The target is a MoaD/ThiS family protein from the TACK group, possibly a single domain of it.

Target sequence: MKEIKVRIYPDLKNVMVIEVNTLSVKEVLETLKDVLKLQGQYVIVKNGKILGDEEYISNHDEITLVPVIEGG

Starting nanobody, numbered sequentially: QVQLVESGGGSVQAGGSLRLSCVASGDTFRIQAMGWFRQAPGKEREGVAALLTVNGVEYYADSVKGRFTVSLDNAKNTVYLQMNSLKPEDTALYYCAAGRVITPRWPRPEAYDYWGQGTQVTVSA

The two are predicted to dock like this:
């Protein structure tokens, strides 16, 4: 089993520990949106870099979900 | 090390209500999810309701949606299960459980690290 630590911007003090079945960014995003009942779109940020859908993260990684905000 | 102690079980007629409580003590800062499971005679233990401690997201089995409510009092490290409109098929031993990892599937017993001893709920026709 794989697990990751997740924060949701801007609340960076609350860390969730979540089991995931795969480490692809696309599937992790789908899992996190479902489990955390998130609305809207998010990107994964790791070490200050936005990760694309075709990238992978690693087991035990710490990531941040950042909402995609349309300009207004 | 976390200890869970349930209370509030008992006997009630169909249509009645009960409120279960579960007090957590010990190293509770690592708990990511808390929930309620039940086991009727001759059946496997099943998830009833659960909630994520960080963001308050709630989960319910389809069979209890609209009738049961899970809630958390963080100050008291206590999770509650309010059970309304009780039916005979709700009769079971109800367990409180706590886990250190949030799982993506419906809460399964294997994902929970700590368990109470259970409290009996009996609903008569």
């Amino acid at each position: 089993m794989k697990e990751i630590k997740v924060r949701i911007y801007p609340d960076l003090k609350n860390v969730m520990v979540i089991e995931v079945n795969t480490l692809s960014v696309k599937e992790v995003l789908e899992t996190l949106k479902d489990v955390l009942k998130l609305q809207g779109q998010y990107v994964i940020v790791k070490n200050g870099k936005i990760l694309g859908d075709e990238e992978y993260i690693s087991n035990h990684d710490e990531i941040t979900l950042v909402p995609v905000i349309e300009g207004g | 090390q976390v200890q869970l102690v349930e209370s509030g079980g008992g006997s009630v007629q169909a249509g009645g209500s009960l409120r279960l409580s579960c007090v957590a003590s010990g190293d509770t800062f690592r708990i990511q999810a808390m929930g309620w499971f039940r086991q009727a005679p001759g059946k496997e233990r099943e998830g009833v309701a659960a909630l994520l401690t960080v963001n308050g997201v709630e989960y319910y089995a389809d069979s209890v949606k609209g009738r049961f409510t899970v809630s958390l009092d963080n100050a008291k490290n206590t999770v509650y299960l309010q059970m309304n409109s009780l039916k005979p098929e709700d009769t079971a031993l109800y367990y409180c459980a706590a886990g250190r990892v949030i799982t993506p599937r419906w809460p399964r017993p294997e994902a929970y690290d700590y368990w109470g001893q259970g409290t009996q709920v009996t609903v008569s026709a």

All structures and effects on binding described here come from computation, not from experiment.

The first mutant changes threonine 103 to arginine in the binder's CDR3 and is a better predicted binder than the starting design. Thr103 only rests against Glu19, on a target strand, whereas Arg103 keeps that contact and adds a salt bridge. The charge pairing probably explains the gain, which comes even though binder Pro104 loses contact with target Thr31. This mutant becomes the incumbent.

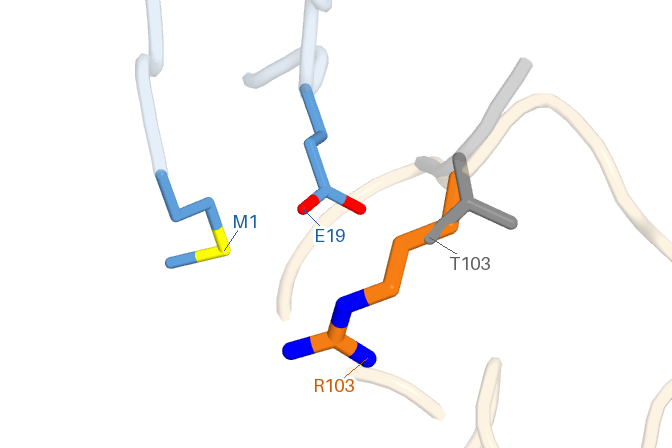
Threonine 103 to arginine near target Met1 and Glu19, with the old side chain in gray, the new one in orange and target residues in blue. Here and below, any dashes link polar atoms that lie close in one sampled model; the description keeps to bonds found in a majority of the models.

Changing glutamine 32 to tryptophan in CDR1 and valine 57 to aspartate in CDR2 gives a mutant that scores far below the incumbent. Gln32 lies against target Met16 and Val17 and hydrogen bonds to the Val17 backbone, while Val57 contacts target Leu36 and Lys37. The mutant cannot be placed reliably on the target. Either a bulky ring at the strand or a charge beside leucine could be responsible.

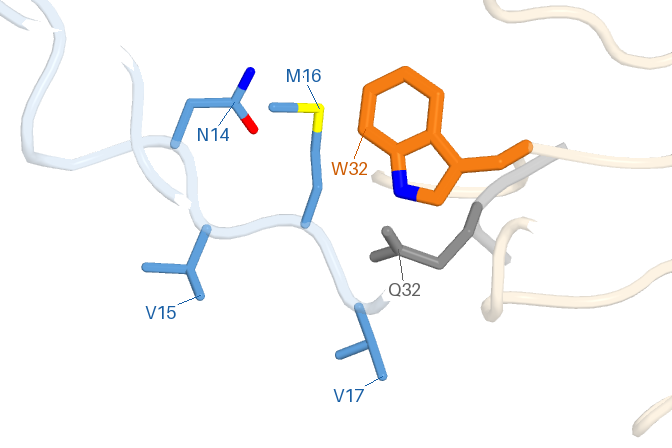
Glutamine 32 to tryptophan, with target Asn14, Val15, Met16 and Val17.

With arginine 103 changed to leucine, the binder is far less likely to bind, by the model. Leu103 still touches target Glu19 but cannot form the salt bridge, and binder Pro104 loses contact with target Val35. A purely nonpolar side chain appears to be a poor neighbor for this carboxylate.

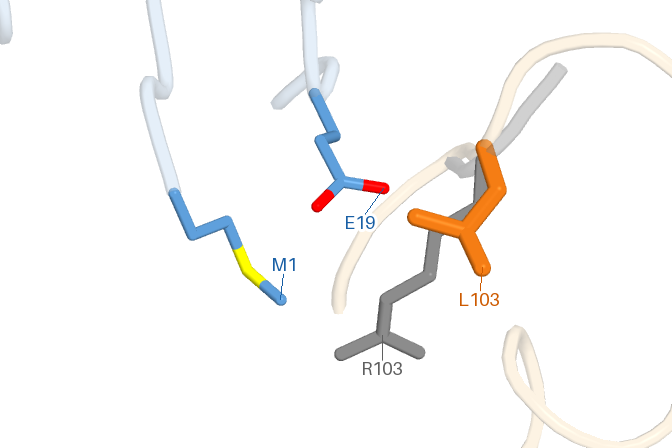
Arginine 103 to leucine, with target Met1 and Glu19.

Two CDR3 changes, arginine 100 to aspartate and arginine 105 to lysine, leave the mutant scoring about level with the incumbent. Position 100 only grazes target Val17 with either charge, and Lys105 gives up the marginal contact of Arg105 with target Asn21. Both positions seem peripheral, and neither change is kept.

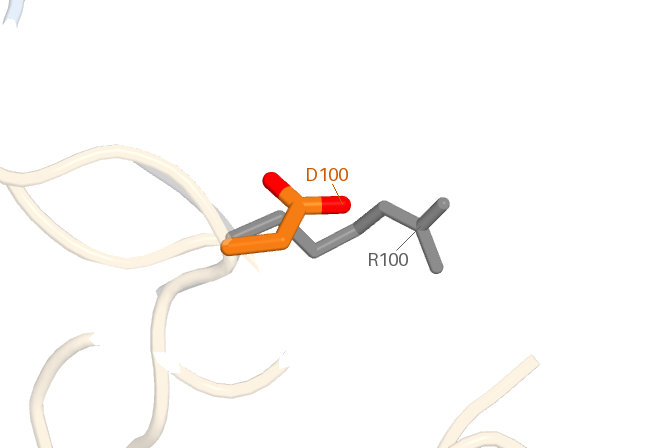
Arginine 100 to aspartate, with no target residue near enough to be drawn.

Valine 101 to histidine, also in CDR3, makes a much poorer predicted binder. Val101 sits against target Glu3, Val17, Ile18 and Glu19. His101 gains a hydrogen bond to Glu3 and still touches Val17, but leaves Ile18 and Glu19, and binder Pro104 also parts from Glu19. The new bond apparently cannot replace the fit of a compact side chain against the strand.

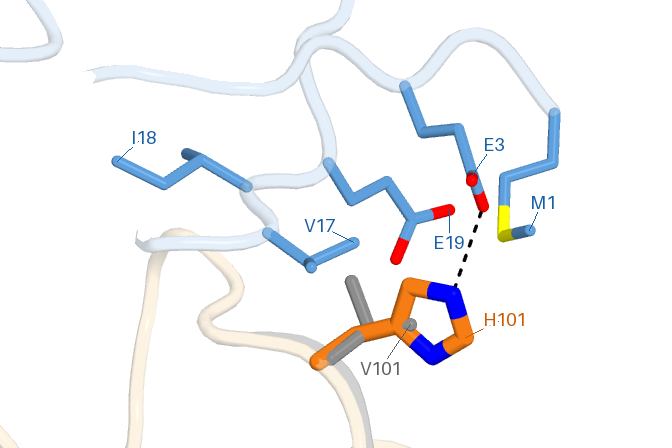
Valine 101 to histidine, with target Met1, Glu3, Val17, Ile18 and Glu19.

The mutant combining valine 57 to isoleucine with proline 107 to histidine scores above the incumbent. Ile57 meets the same target residues as valine, Leu36 at the end of a helix and Lys37 just beyond it, and its extra carbon may cover them more fully. Position 107 in CDR3 has no persistent target contact before or after. The contacts do not show which change helps, and both are carried forward.

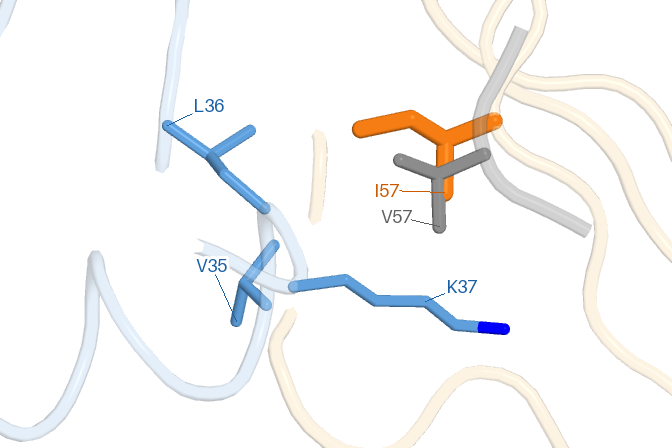
Valine 57 to isoleucine, with target Val35, Leu36 and Lys37.

Isoleucine 102 to asparagine, together with arginine 103 to glutamate, yields a much poorer predicted binder. In the incumbent, Ile102 of CDR3 lies against target Met16 and Ile18, and its backbone hydrogen bonds to those of Val17 and Glu19, as in a β-sheet. No dependable binding mode emerges for the mutant. Asparagine is polar for this greasy patch, and Glu103 would face a like charge in target Glu19, so both changes are suspect.

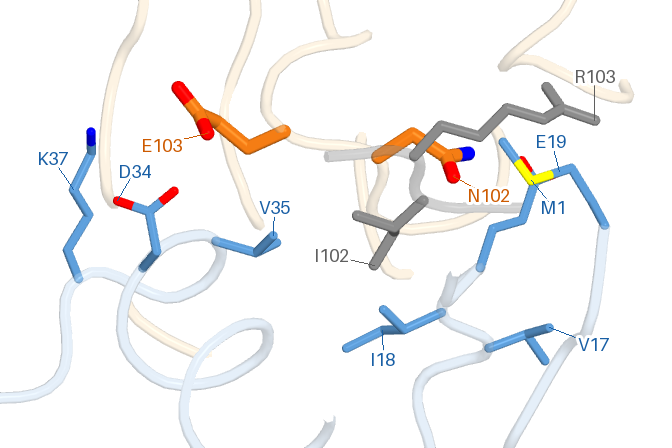
Isoleucine 102 to asparagine and arginine 103 to glutamate, with target Met1, Val17, Ile18, Glu19, Asp34, Val35 and Lys37.

When asparagine 55 to glutamine in CDR2 accompanies arginine 103 to glutamate, the mutant is far less likely to bind, by the model. Its position on the target is again uncertain. Asn55 only brushes target Met16 and Leu36, and its replacement is conservative. Trading the salt bridge to target Glu19 for repulsion is the likelier cause, although it is not tested alone.

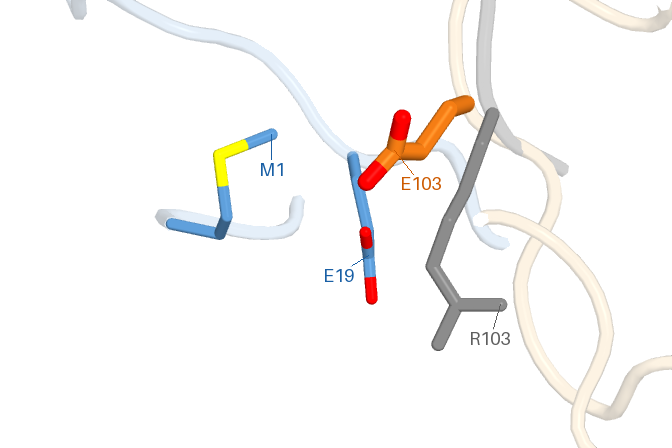
Arginine 103 to glutamate, with target Met1 and Glu19.

A mutant carrying tyrosine 59 to glutamate in CDR2 and arginine 103 to valine scores far below the incumbent. Tyr59 hydrogen bonds to the backbone of target Val35 and lies along Lys37, and Glu59 exchanges both contacts for a salt bridge with Lys37. Val103 touches target Glu19 without pairing with its charge. The new salt bridge does not appear to offset the combined losses.

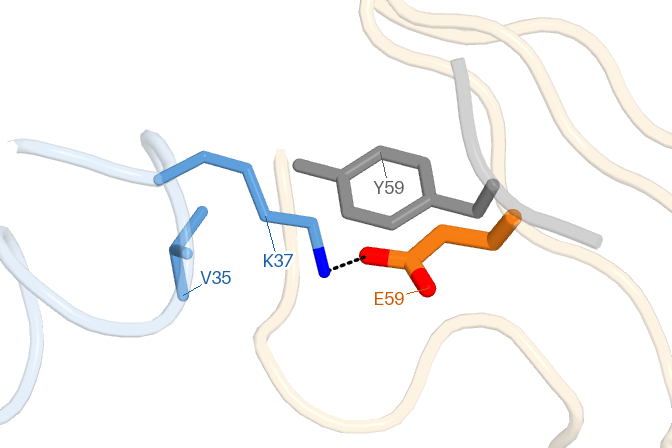
Tyrosine 59 to glutamate, with target Val35 and Lys37.

Valine 54 to isoleucine in CDR2, paired with arginine 103 to serine, produces a better predicted binder. Ile54 keeps valine's contacts with target Asn14 and Met16 while offering more nonpolar surface. Ser103 replaces the salt bridge to target Glu19 with a hydrogen bond, so a positive charge is not essential here. Binder Gln32 also gains a hydrogen bond to the backbone of target Val15, and binder Pro104 regains target Thr31. The credit cannot be divided between the two changes, and the mutant becomes the incumbent.

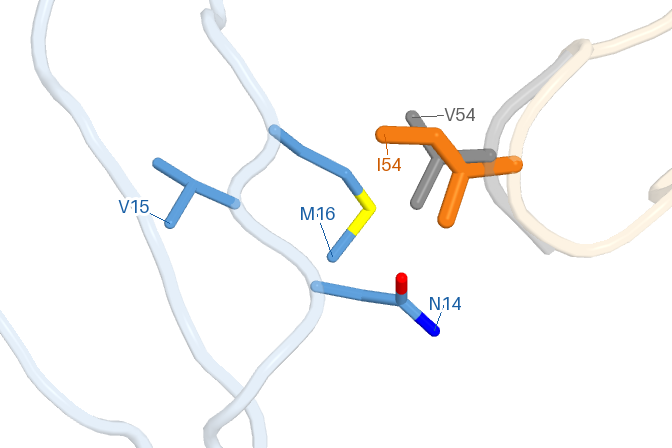
Valine 54 to isoleucine, with target Asn14, Val15 and Met16.

Changing tyrosine 59 to serine and isoleucine 102 to valine leaves the binder far less likely to bind, by the model. Ser59 loses the hydrogen bond to target Val35 and scarcely reaches Lys37. Val102 preserves the backbone pairing and the contact with target Ile18 but no longer meets Met16. Binder Gln32 also loses its bond to target Val15. Side-chain reach probably matters at one or both positions.

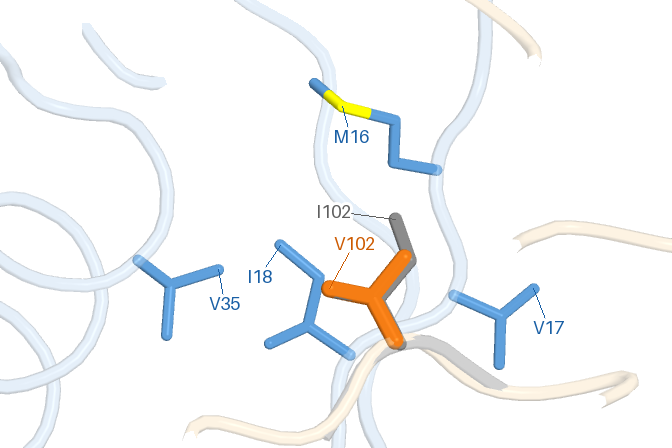
Isoleucine 102 to valine, with target Met16, Val17, Ile18 and Val35.

The mutant with glutamine 32 to serine and proline 104 to alanine is a much poorer predicted binder. Ser32 has no lasting target contact, forfeiting the hydrogen bonds to Val15 and Val17. Pro104 in CDR3 bridges target Glu19 and the helix residues Thr31 and Val35, whereas Ala104 retains only Val35. Binder Ser103 settles against Glu19, but binder Val101 loses target Glu3. Both replacements seem too small for their sites.

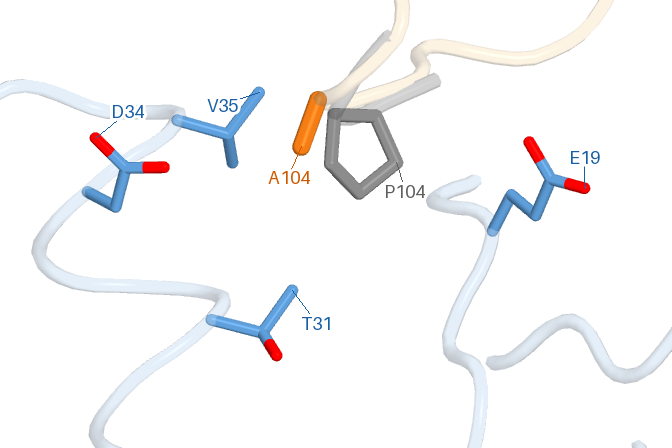
Proline 104 to alanine, with target Glu19, Thr31, Asp34 and Val35.

With proline 104 changed to leucine and arginine 105 to isoleucine, the mutant scores far below the incumbent. Leu104 leaves the target helix for Glu19, Val20 and Asn21, making a backbone hydrogen bond to Glu19. Ile105 drops the faint contact with Asn21, and binder Val101 again loses target Glu3. Since position 105 contributes so little contact, the loss of proline's fit against the helix is the more plausible cause.

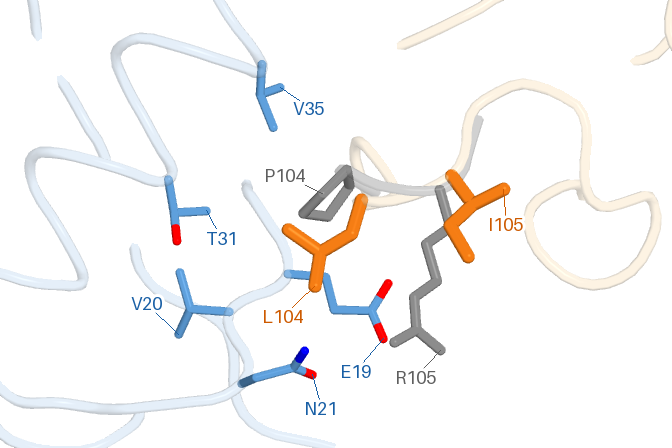
Proline 104 to leucine and arginine 105 to isoleucine, with target Glu19, Val20, Asn21, Thr31 and Val35.

Returning isoleucine 54 to valine while changing isoleucine 102 to aspartate gives a much poorer predicted binder. No convincing complex is obtained. Val54 is compatible with the interface in earlier designs, so suspicion falls mainly on Asp102, which would put a charge against nonpolar target Met16 and Ile18.

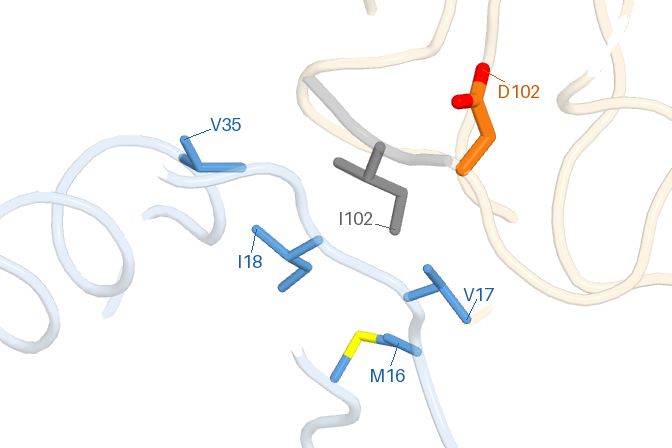
Isoleucine 102 to aspartate, with target Met16, Val17, Ile18 and Val35.

Isoleucine 57 to leucine and glutamate 58 to aspartate, both in CDR2, make a mutant about as likely to bind as the incumbent, by the model. Leu57 still contacts target Leu36 and Lys37. Position 58 hydrogen bonds to Lys37 through its own backbone, which presumably makes side-chain length unimportant. The incumbent is retained.

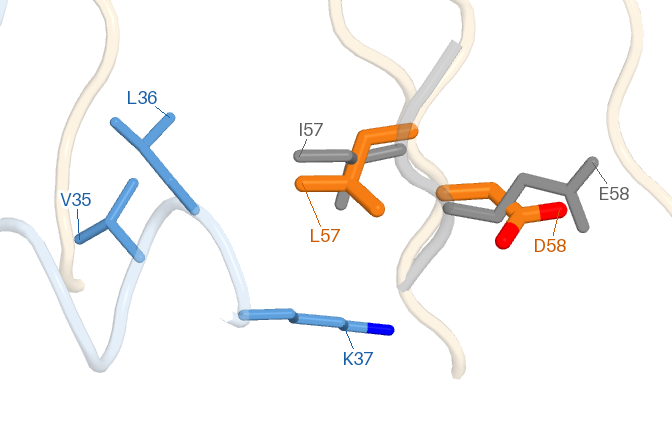
Isoleucine 57 to leucine and glutamate 58 to aspartate, with target Val35, Leu36 and Lys37.

The combination of isoleucine 57 to asparagine and valine 101 to proline scores far below the incumbent. The model finds no trustworthy placement for it. Asn57 would set a polar amide against target Leu36, and Pro101 may distort CDR3 just before the backbone pairing at position 102. Either change could account for the result.

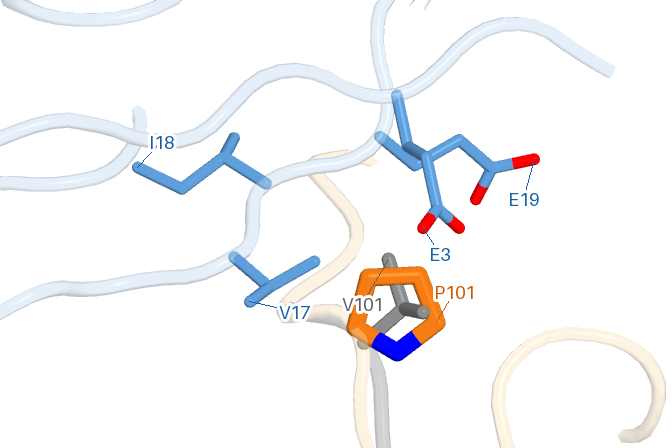
Valine 101 to proline, with target Glu3, Val17, Ile18 and Glu19.

The best design overall carries valine 54 to isoleucine, valine 57 to isoleucine, threonine 103 to serine and proline 107 to histidine. It is a far better predicted binder than the starting nanobody, and its interface is modelled with confidence.

Final sequence: QVQLVESGGGSVQAGGSLRLSCVASGDTFRIQAMGWFRQAPGKEREGVAALLTINGIEYYADSVKGRFTVSLDNAKNTVYLQMNSLKPEDTALYYCAAGRVISPRWHRPEAYDYWGQGTQVTVSA

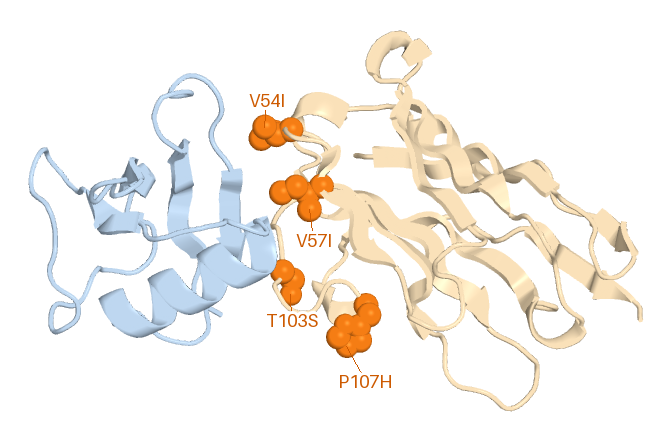
The final complex, with the target in pale blue, the binder in pale orange and side chains that differ from the start as orange spheres.

The predictions favor a binder that pairs its CDR3 backbone with the target strand at Val17 and Glu19. This calls for compact Val101 against the strand, Ile102 covering target Met16 and Ile18, and Pro104 reaching the helix at Thr31 and Val35. Binder position 103 does best with a side chain that bonds to target Glu19, as serine and arginine do. In CDR1, Gln32 supplies hydrogen bonds to the backbone of target Val15 and Val17. CDR2 is best served by aliphatic residues at 54, against target Met16, and at 57, against Leu36, with Tyr59 spanning Val35 and Lys37. Binder positions 58, 100 and 105 appear more permissive.

The predictions disfavor nonpolar or acidic side chains at 103 and histidine at 101. On the evidence of paired changes only, they also argue against polar residues at 57 or 102, proline at 101, shortening Ile102, and replacing Gln32, Tyr59 or Pro104.